# Substitutions in an antibody Fv against a Streptomyces KOW domain protein

A methionine flanked by proline and acidic residues marks one loop of the target, a KOW domain-containing protein from Streptomyces. The binder, an antibody Fv, meets this loop and the neighbouring strands. All structures and outcomes described here come from computation, and none has been measured.

Target: MSKNPGAAEPDHVPHTQEIGELRAGQRVTVTGKDTRGYSVTRTGRILAAPRKVMAQDWGKRVKRWRLHVSDEPDAMPAHSNSVATPLNATAELLPDA

Starting design: VH: QVQLVQSGAEVKKPGSSVKVSCKASGGSISTSQISWVRQAPGQGLEWMGWIVAKPDLPNYAQKFQGRVIITADESSNTAYMELNSLKSEDTAVYYCAKNLIVKDPSGELRITGAFDIWGQGTMVTVSS VL: DIVLTQTPLSLPVSLGDQASISCRSSQSLLYSNGNNFLHWYLQKPGQSPKLLIYKASNRFSGVPDRFSGSGSGTDFTLKISRVEAEDLGVYFCSQYRVGMPYTFGAGTKLELK

Predicted starting complex, target first:
Amino acid sequence: MSKNPGAAEPDHVPHTQEIGELRAGQRVTVTGKDTRGYSVTRTGRILAAPRKVMAQDWGKRVKRWRLHVSDEPDAMPAHSNSVATPLNATAELLPDA
Amino acid sequence: QVQLVQSGAEVKKPGSSVKVSCKASGGSISTSQISWVRQAPGQGLEWMGWIVAKPDLPNYAQKFQGRVIITADESSNTAYMELNSLKSEDTAVYYCAKNLIVKDPSGELRITGAFDIWGQGTMVTVSS
Amino acid sequence: DIVLTQTPLSLPVSLGDQASISCRSSQSLLYSNGNNFLHWYLQKPGQSPKLLIYKASNRFSGVPDRFSGSGSGTDFTLKISRVEAEDLGVYFCSQYRVGMPYTFGAGTKLELK
């Protein structure tokens, strides 16, 4: 556990990664839409590799990434942990909790 | 009540692939998480990955990422595990196992993390 | 990965003895929902593992009440109050947290003296 001696650094840039490069088990913060179309930010582990889905956006069919994110120890992929993002979106990578 | 029946033993050469099937009866795989766990002779248990059949989402142990493909076919109620680029250290009994799943008060499925039903195992021997 | 350390690795007993098996986790298995995600299995020779205890202390359906699990956080114990011949075999603990791999203890062989 190397220690920066606590000296102040300039504001750190969050580590980010494109959604399509994420793998199950990585901890992230990601913003997108829930299954009802409302904006949601989810923090936790990716439950399975993101997959492409077709979604409706104001009458248009668009491709999105769908992923499932949770830090709850007993979650299965479900509406309650789903988030859909644009294909060019990124997520903030977090350290293991 | 639920039973998992696996395909028969296989003898393979190094560099080849194997695909083991795991057919469920007495229950649907679409509401289950199926894991694959292997056990080399005289050794402990090693988790390889799982799949949730609906919506068809696999998750692989990092050690096997890139070599293992886990799939499910809801119409045949069968899960599959394919392991590629076989090596002698892949000689093992391969089990499929079902997570014990409960519903919470809101009706959402929750994984207990325990494997309540195991297949009978499939011996895969890798030798030249 | 979470490492599970079982002790002892071999436990010789006489029928009717009490047996006690320990599983220690490298990280706490007590999660925010108040449950310990630690499970116990028995594997008899030539057979698949069978679930005994899930979430530290819950006996699975059909498991005799001579089996009990206890512990929390990092230290867990499986007890058999009166060993019967059908209880002989290898006992494994396991753990799982969503988003991390399943891991297993190395096993404890319960065998006759």

Numbering runs sequentially along each chain rather than by an antibody scheme. At the start, heavy-chain V52, L57, I101, L109 and I111 gather around target M76 and P77, while heavy-chain R110 forms salt bridges with target E72 and D74. Light-chain Y31, N33, F37 and V98 surround target P73. This design is the first running best.

## Step 1: heavy-chain R110→K + I111→Y

Variant R110→K + I111→Y, scored against the target, shows a predicted loss in affinity. In CDR-H3, lysine still rests against target D74 but lacks arginine's salt bridges to E72 and D74. Tyrosine keeps the backbone hydrogen bond to target D74 and extends its packing from M76 to A75 and P77. The lost charge pairing may outweigh the added packing, although neither substitution is tested alone. Both are dropped.

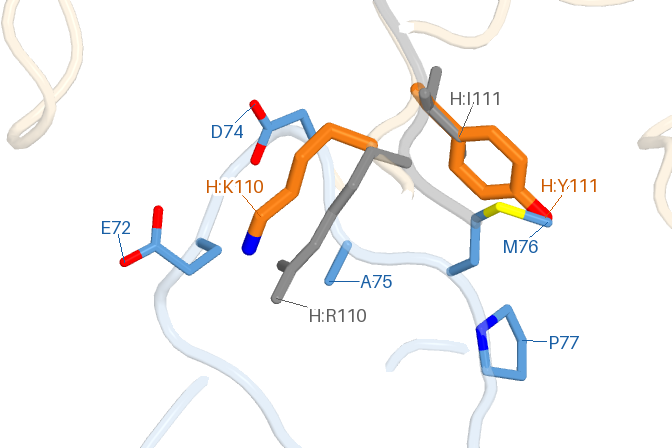
Heavy-chain R110→K + I111→Y near target E72, D74 and M76, with old side chains gray, new ones orange and target residues blue. Here and below, any dashes link polar atoms that lie close in one sampled model; some don't hold up in repeat predictions, and the text doesn't count them.

## Step 2: heavy-chain P55→L + L57→F

With P55→L + L57→F in place, the modelled binder appears to match the running best. In CDR-H2, proline only grazes target R51, whereas leucine lies against P77. Phenylalanine retains target A48 and P77 and adds R51 and H68, and heavy-chain W50 now meets target A48 and P77. The broader contact brings no evident benefit, and the pair is set aside.

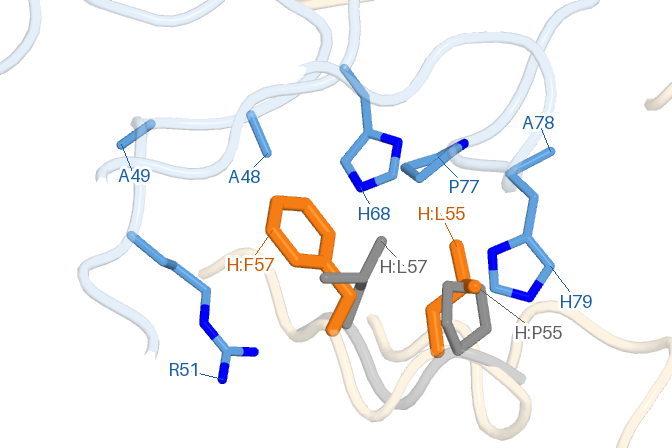
Heavy-chain P55→L + L57→F near target A48, R51, H68 and P77, with the old binder laid onto the new pose.

## Step 3: light-chain R97→S

R97→S is likely a wash. Serine removes a CDR-L3 positive charge close to target R45 and only brushes P73, while light-chain G99 gains a backbone hydrogen bond to target G25. Separating like charges often helps, so this repulsion may be mild. Arginine stays.

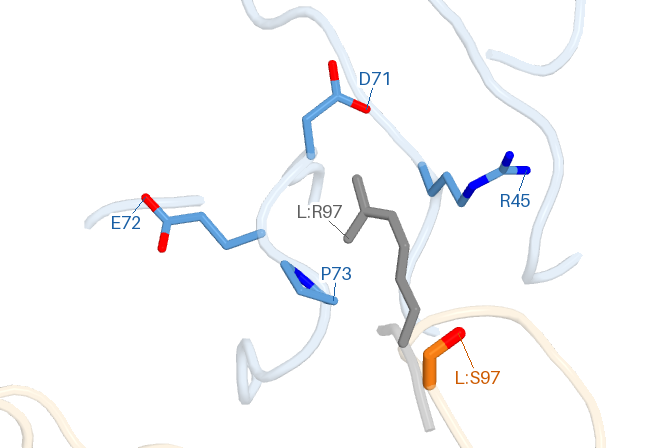
Light-chain R97→S near target R45, D71 and P73.

## Step 4: light-chain G99→Q

The G99→Q variant is predicted to bind less strongly. This CDR-L3 glycine makes only glancing contact with target G25, whereas glutamine presses against R45. Glycine tolerates tight spaces and unusual backbone angles, and either property may matter here. It is retained.

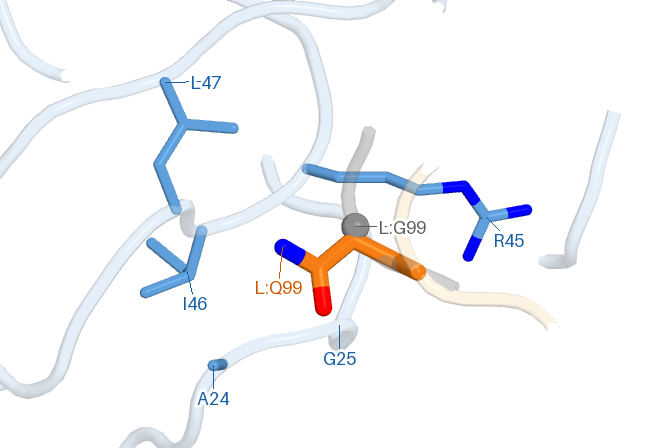
Light-chain G99→Q near target G25, R45 and L47.

## Step 5: heavy-chain S32→L

Scored against the target, variant S32→L shows no change in computed affinity. The CDR-H1 serine sits at the fringe of target M76, and leucine finds no lasting contact. A hydrophobic side chain presumably offers little without a surface to cover, and the running best stands.

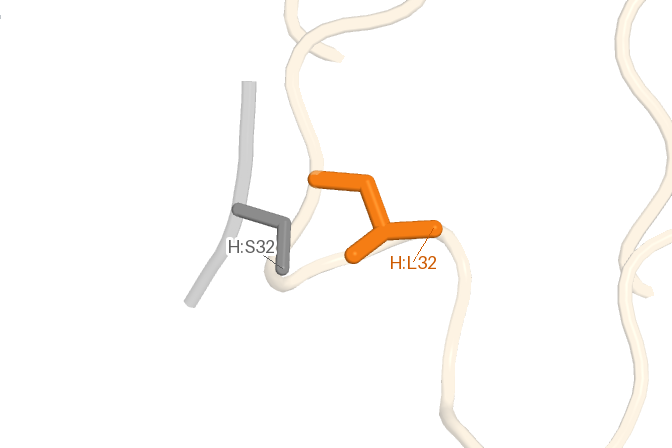
Heavy-chain S32→L, with no target residue close enough to be drawn.

## Step 6: heavy-chain V52→I + N59→I

With V52→I + N59→I in place, the binder is predicted to underperform the running best. In CDR-H2, position 52 loses its hold on target M76 and P77. Position 59, previously just within reach of target A24 and L47, settles against A24. Trading the methionine loop for this contact may be unfavourable, but the two effects cannot be separated. Neither substitution is kept.

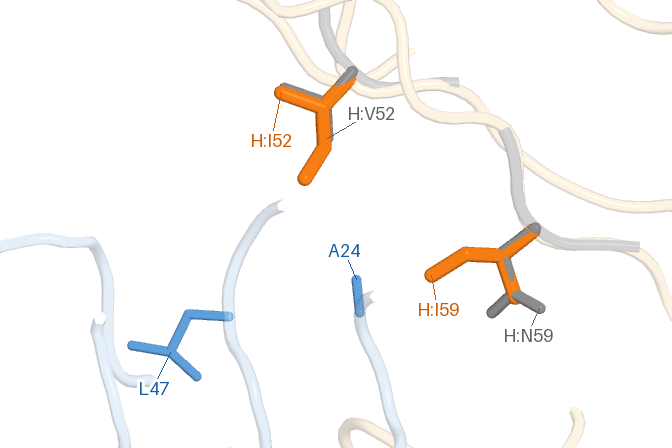
Heavy-chain V52→I + N59→I with target A24 and L47, the old binder laid onto the new pose.

## Step 7: light-chain G99→R

G99→R is likely a setback. Where glycine skims target G25, arginine lies against R45, bringing positive charges together. The pose shifts, and light-chain R97 is no longer close to target R45. Repulsion may contribute, but neutral glutamine also fares worse, which suggests that losing glycine is the shared problem. Glycine remains.

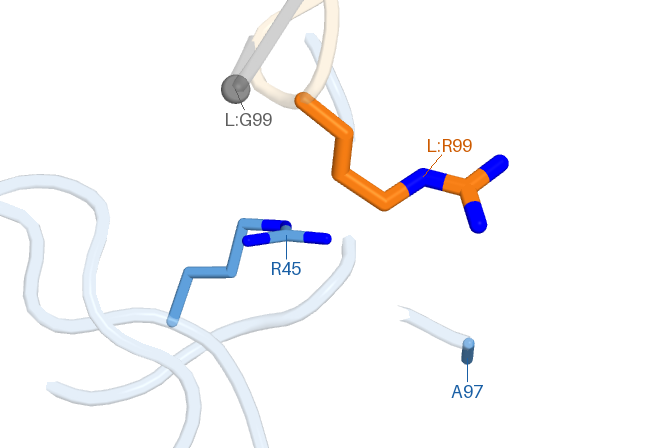
Light-chain G99→R with target R45 and A97, the old binder laid onto the new pose.

## Step 8: heavy-chain I111→K

The I111→K variant is expected to bind less strongly. Lysine preserves the backbone hydrogen bond to target D74 and the contact with M76. It also leans on D74, but without forming a salt bridge. Shielding an unpaired charge from water beside a methionine is a plausible cost, and lysine is discarded.

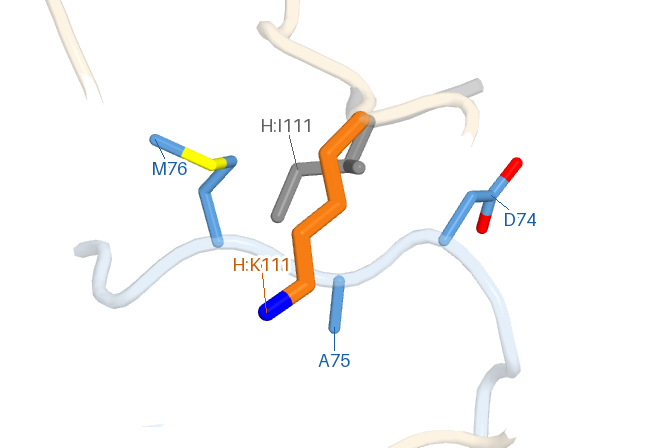
Heavy-chain I111→K near target D74, A75 and M76.

## Step 9: heavy-chain I111→L

Variant I111→L, scored against the target, gives a predicted gain in affinity. Like isoleucine, leucine bonds through its backbone to target D74 and sits against M76. Elsewhere, light-chain R97 gains packing with target P73, and light-chain G99 a backbone hydrogen bond to target G25. The local contacts do not explain the gain, though moving the side-chain branch away from the backbone may let the interface settle. This becomes the running best.

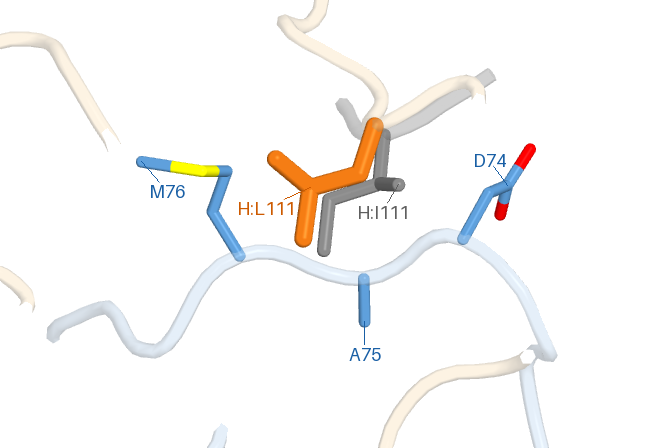
Heavy-chain I111→L near target D74, A75 and M76.

## Step 10: heavy-chain L111→I + light-chain F37→N

With L111→I + F37→N in place, the modelled binder appears to fall far below the running best. Position 111 keeps its contacts, but in CDR-L1, asparagine hardly reaches target D74, where phenylalanine covers both P73 and D74. Light-chain R97 loses its contacts with target D71 and P73, and light-chain V98 its backbone hydrogen bond to target P73, although heavy-chain R110 gains packing with target E72.

Reversing step 9 should account for some of the loss. The size of the drop suggests that removing the aromatic ring, a good partner for proline, adds to it. Neither substitution is carried forward.

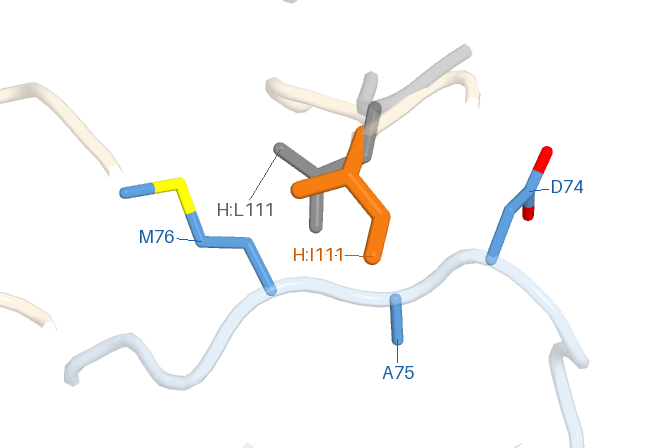
Heavy-chain L111→I near target D74, A75 and M76.

## Step 11: light-chain V98→S

V98→S is likely an improvement. In CDR-L3, valine contacts target L47, P73, D74 and A75. Serine packs only against A75, but it keeps the backbone hydrogen bond to P73 and adds a hydrogen bond to the A75 backbone.

Heavy-chain L109 and L111 gain contact with target M76 and A75 respectively, and light-chain M100 with target G25, while light-chain N33 loses its hydrogen bond to target D74. A small hydroxyl group seems to suit this stretch of backbone better than hydrophobic bulk. Serine joins the running best.

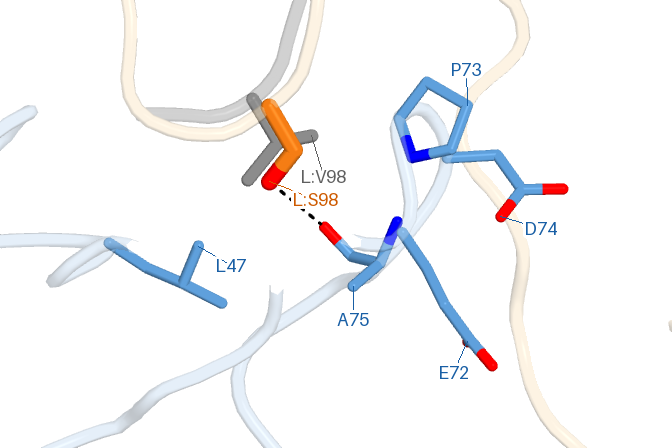
Light-chain V98→S near target L47, P73 and A75.

## Step 12: heavy-chain V52→L

The V52→L variant is predicted to bind about as strongly. Both side chains meet target P77, while heavy-chain L111 loses contact with target A75. The extra carbon finds no new partner, and valine stays.

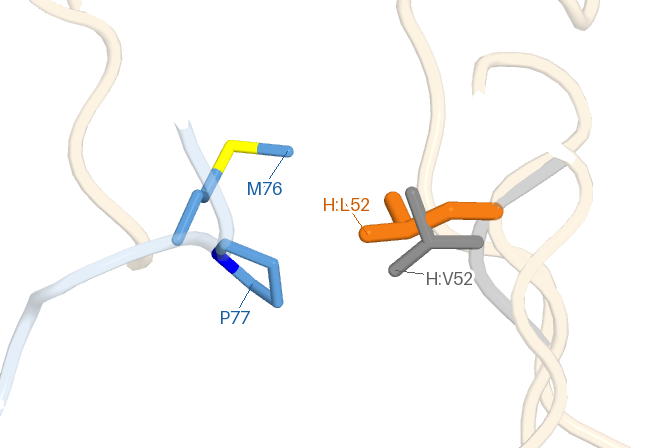
Heavy-chain V52→L near target M76 and P77.

## Step 13: heavy-chain P55→L + I101→T

Scored against the target, variant P55→L + I101→T shows a gain in computed affinity. Proline's faint contacts with target R51 and H68 give way to a backbone hydrogen bond to R51 and leucine packing against P77. Heavy-chain L57 also reaches target H68. In CDR-H3, threonine gives up isoleucine's contact with target M76.

The new contacts suggest a better seated CDR-H2, but P55→L is also part of the neutral pair in step 2, and neither substitution can take the credit alone. Both enter the running best.

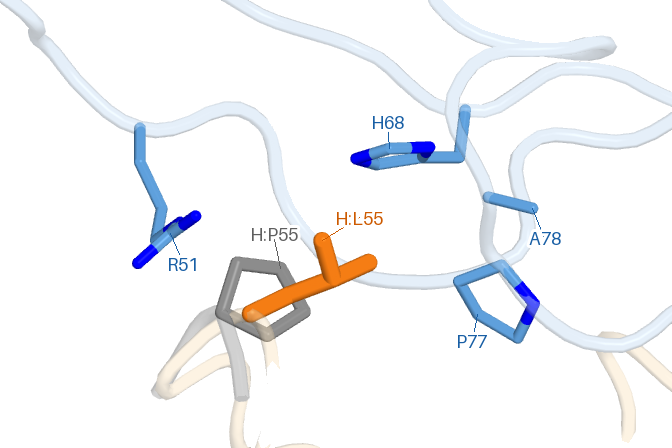
Heavy-chain P55→L near target R51, H68 and P77.

## Step 14: light-chain G99→Y

With G99→Y in place, the binder is predicted to underperform the running best. Tyrosine lies against target R45 and L47 but forfeits glycine's backbone hydrogen bond to G25. Light-chain S98 gains hydrogen bonds to the backbone of target E72 and P73. However, light-chain R97, no longer near target R45, loses its bond to target D71, and light-chain M100 leaves target G25. Again a side chain here seems to disturb CDR-L3, and glycine is kept.

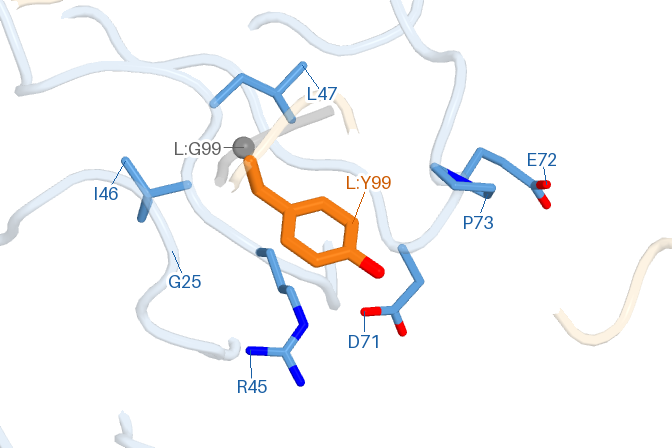
Light-chain G99→Y near target G25, R45 and L47.

## Step 15: light-chain R97→K

R97→K likely makes no difference. Lysine remains near target R45 and against P73, but lacks arginine's hydrogen bond to the D71 backbone. A new bond from light-chain S98 to the backbone of target P73 may compensate. The running best is unchanged.

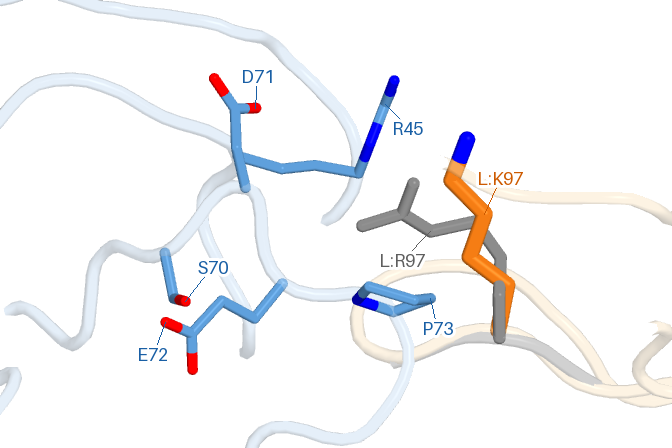
Light-chain R97→K near target R45, D71 and P73.

## The final design

The best design overall comes from step 13 and carries heavy-chain P55→L + I101→T + I111→L with light-chain V98→S. It is predicted to bind far better than the start, and its interface is modelled with confidence.

Final design: VH: QVQLVQSGAEVKKPGSSVKVSCKASGGSISTSQISWVRQAPGQGLEWMGWIVAKLDLPNYAQKFQGRVIITADESSNTAYMELNSLKSEDTAVYYCAKNLTVKDPSGELRLTGAFDIWGQGTMVTVSS VL: DIVLTQTPLSLPVSLGDQASISCRSSQSLLYSNGNNFLHWYLQKPGQSPKLLIYKASNRFSGVPDRFSGSGSGTDFTLKISRVEAEDLGVYFCSQYRSGMPYTFGAGTKLELK

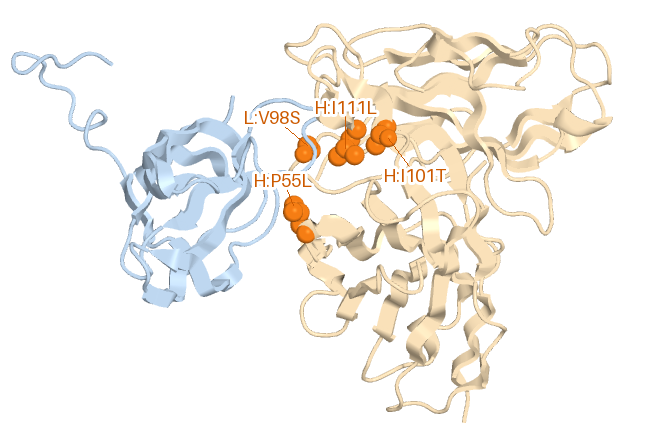
The whole final complex, with the target pale blue, the binder pale orange and side chains that differ from the start as orange spheres.

## What this target wants from a binder

The predictions favor a binder that grips the target loop from E72 to P77. Around target M76 and P77, they favor aliphatic heavy-chain residues: leucine at 111, valine or leucine at 52, and leucine at 55, whose benefit appears only alongside T101. Heavy-chain L57 and L109 complete this surface, and R110 pairs with the target's acidic E72 and D74. On the light chain, they favor aromatic F37 against target P73, small polar S98 at the target backbone, and glycine at 99 beside target G25.

The predictions argue against larger residues at light-chain 99 and lysine at heavy-chain 111. Paired substitutions also caution against giving up the light-chain F37 ring, the heavy-chain R110 salt bridges or the packing at heavy-chain 52. Heavy-chain 32 and light-chain 97 tolerate the replacements tried. Overall, side-chain shape and backbone hydrogen bonding appear to matter more than added bulk.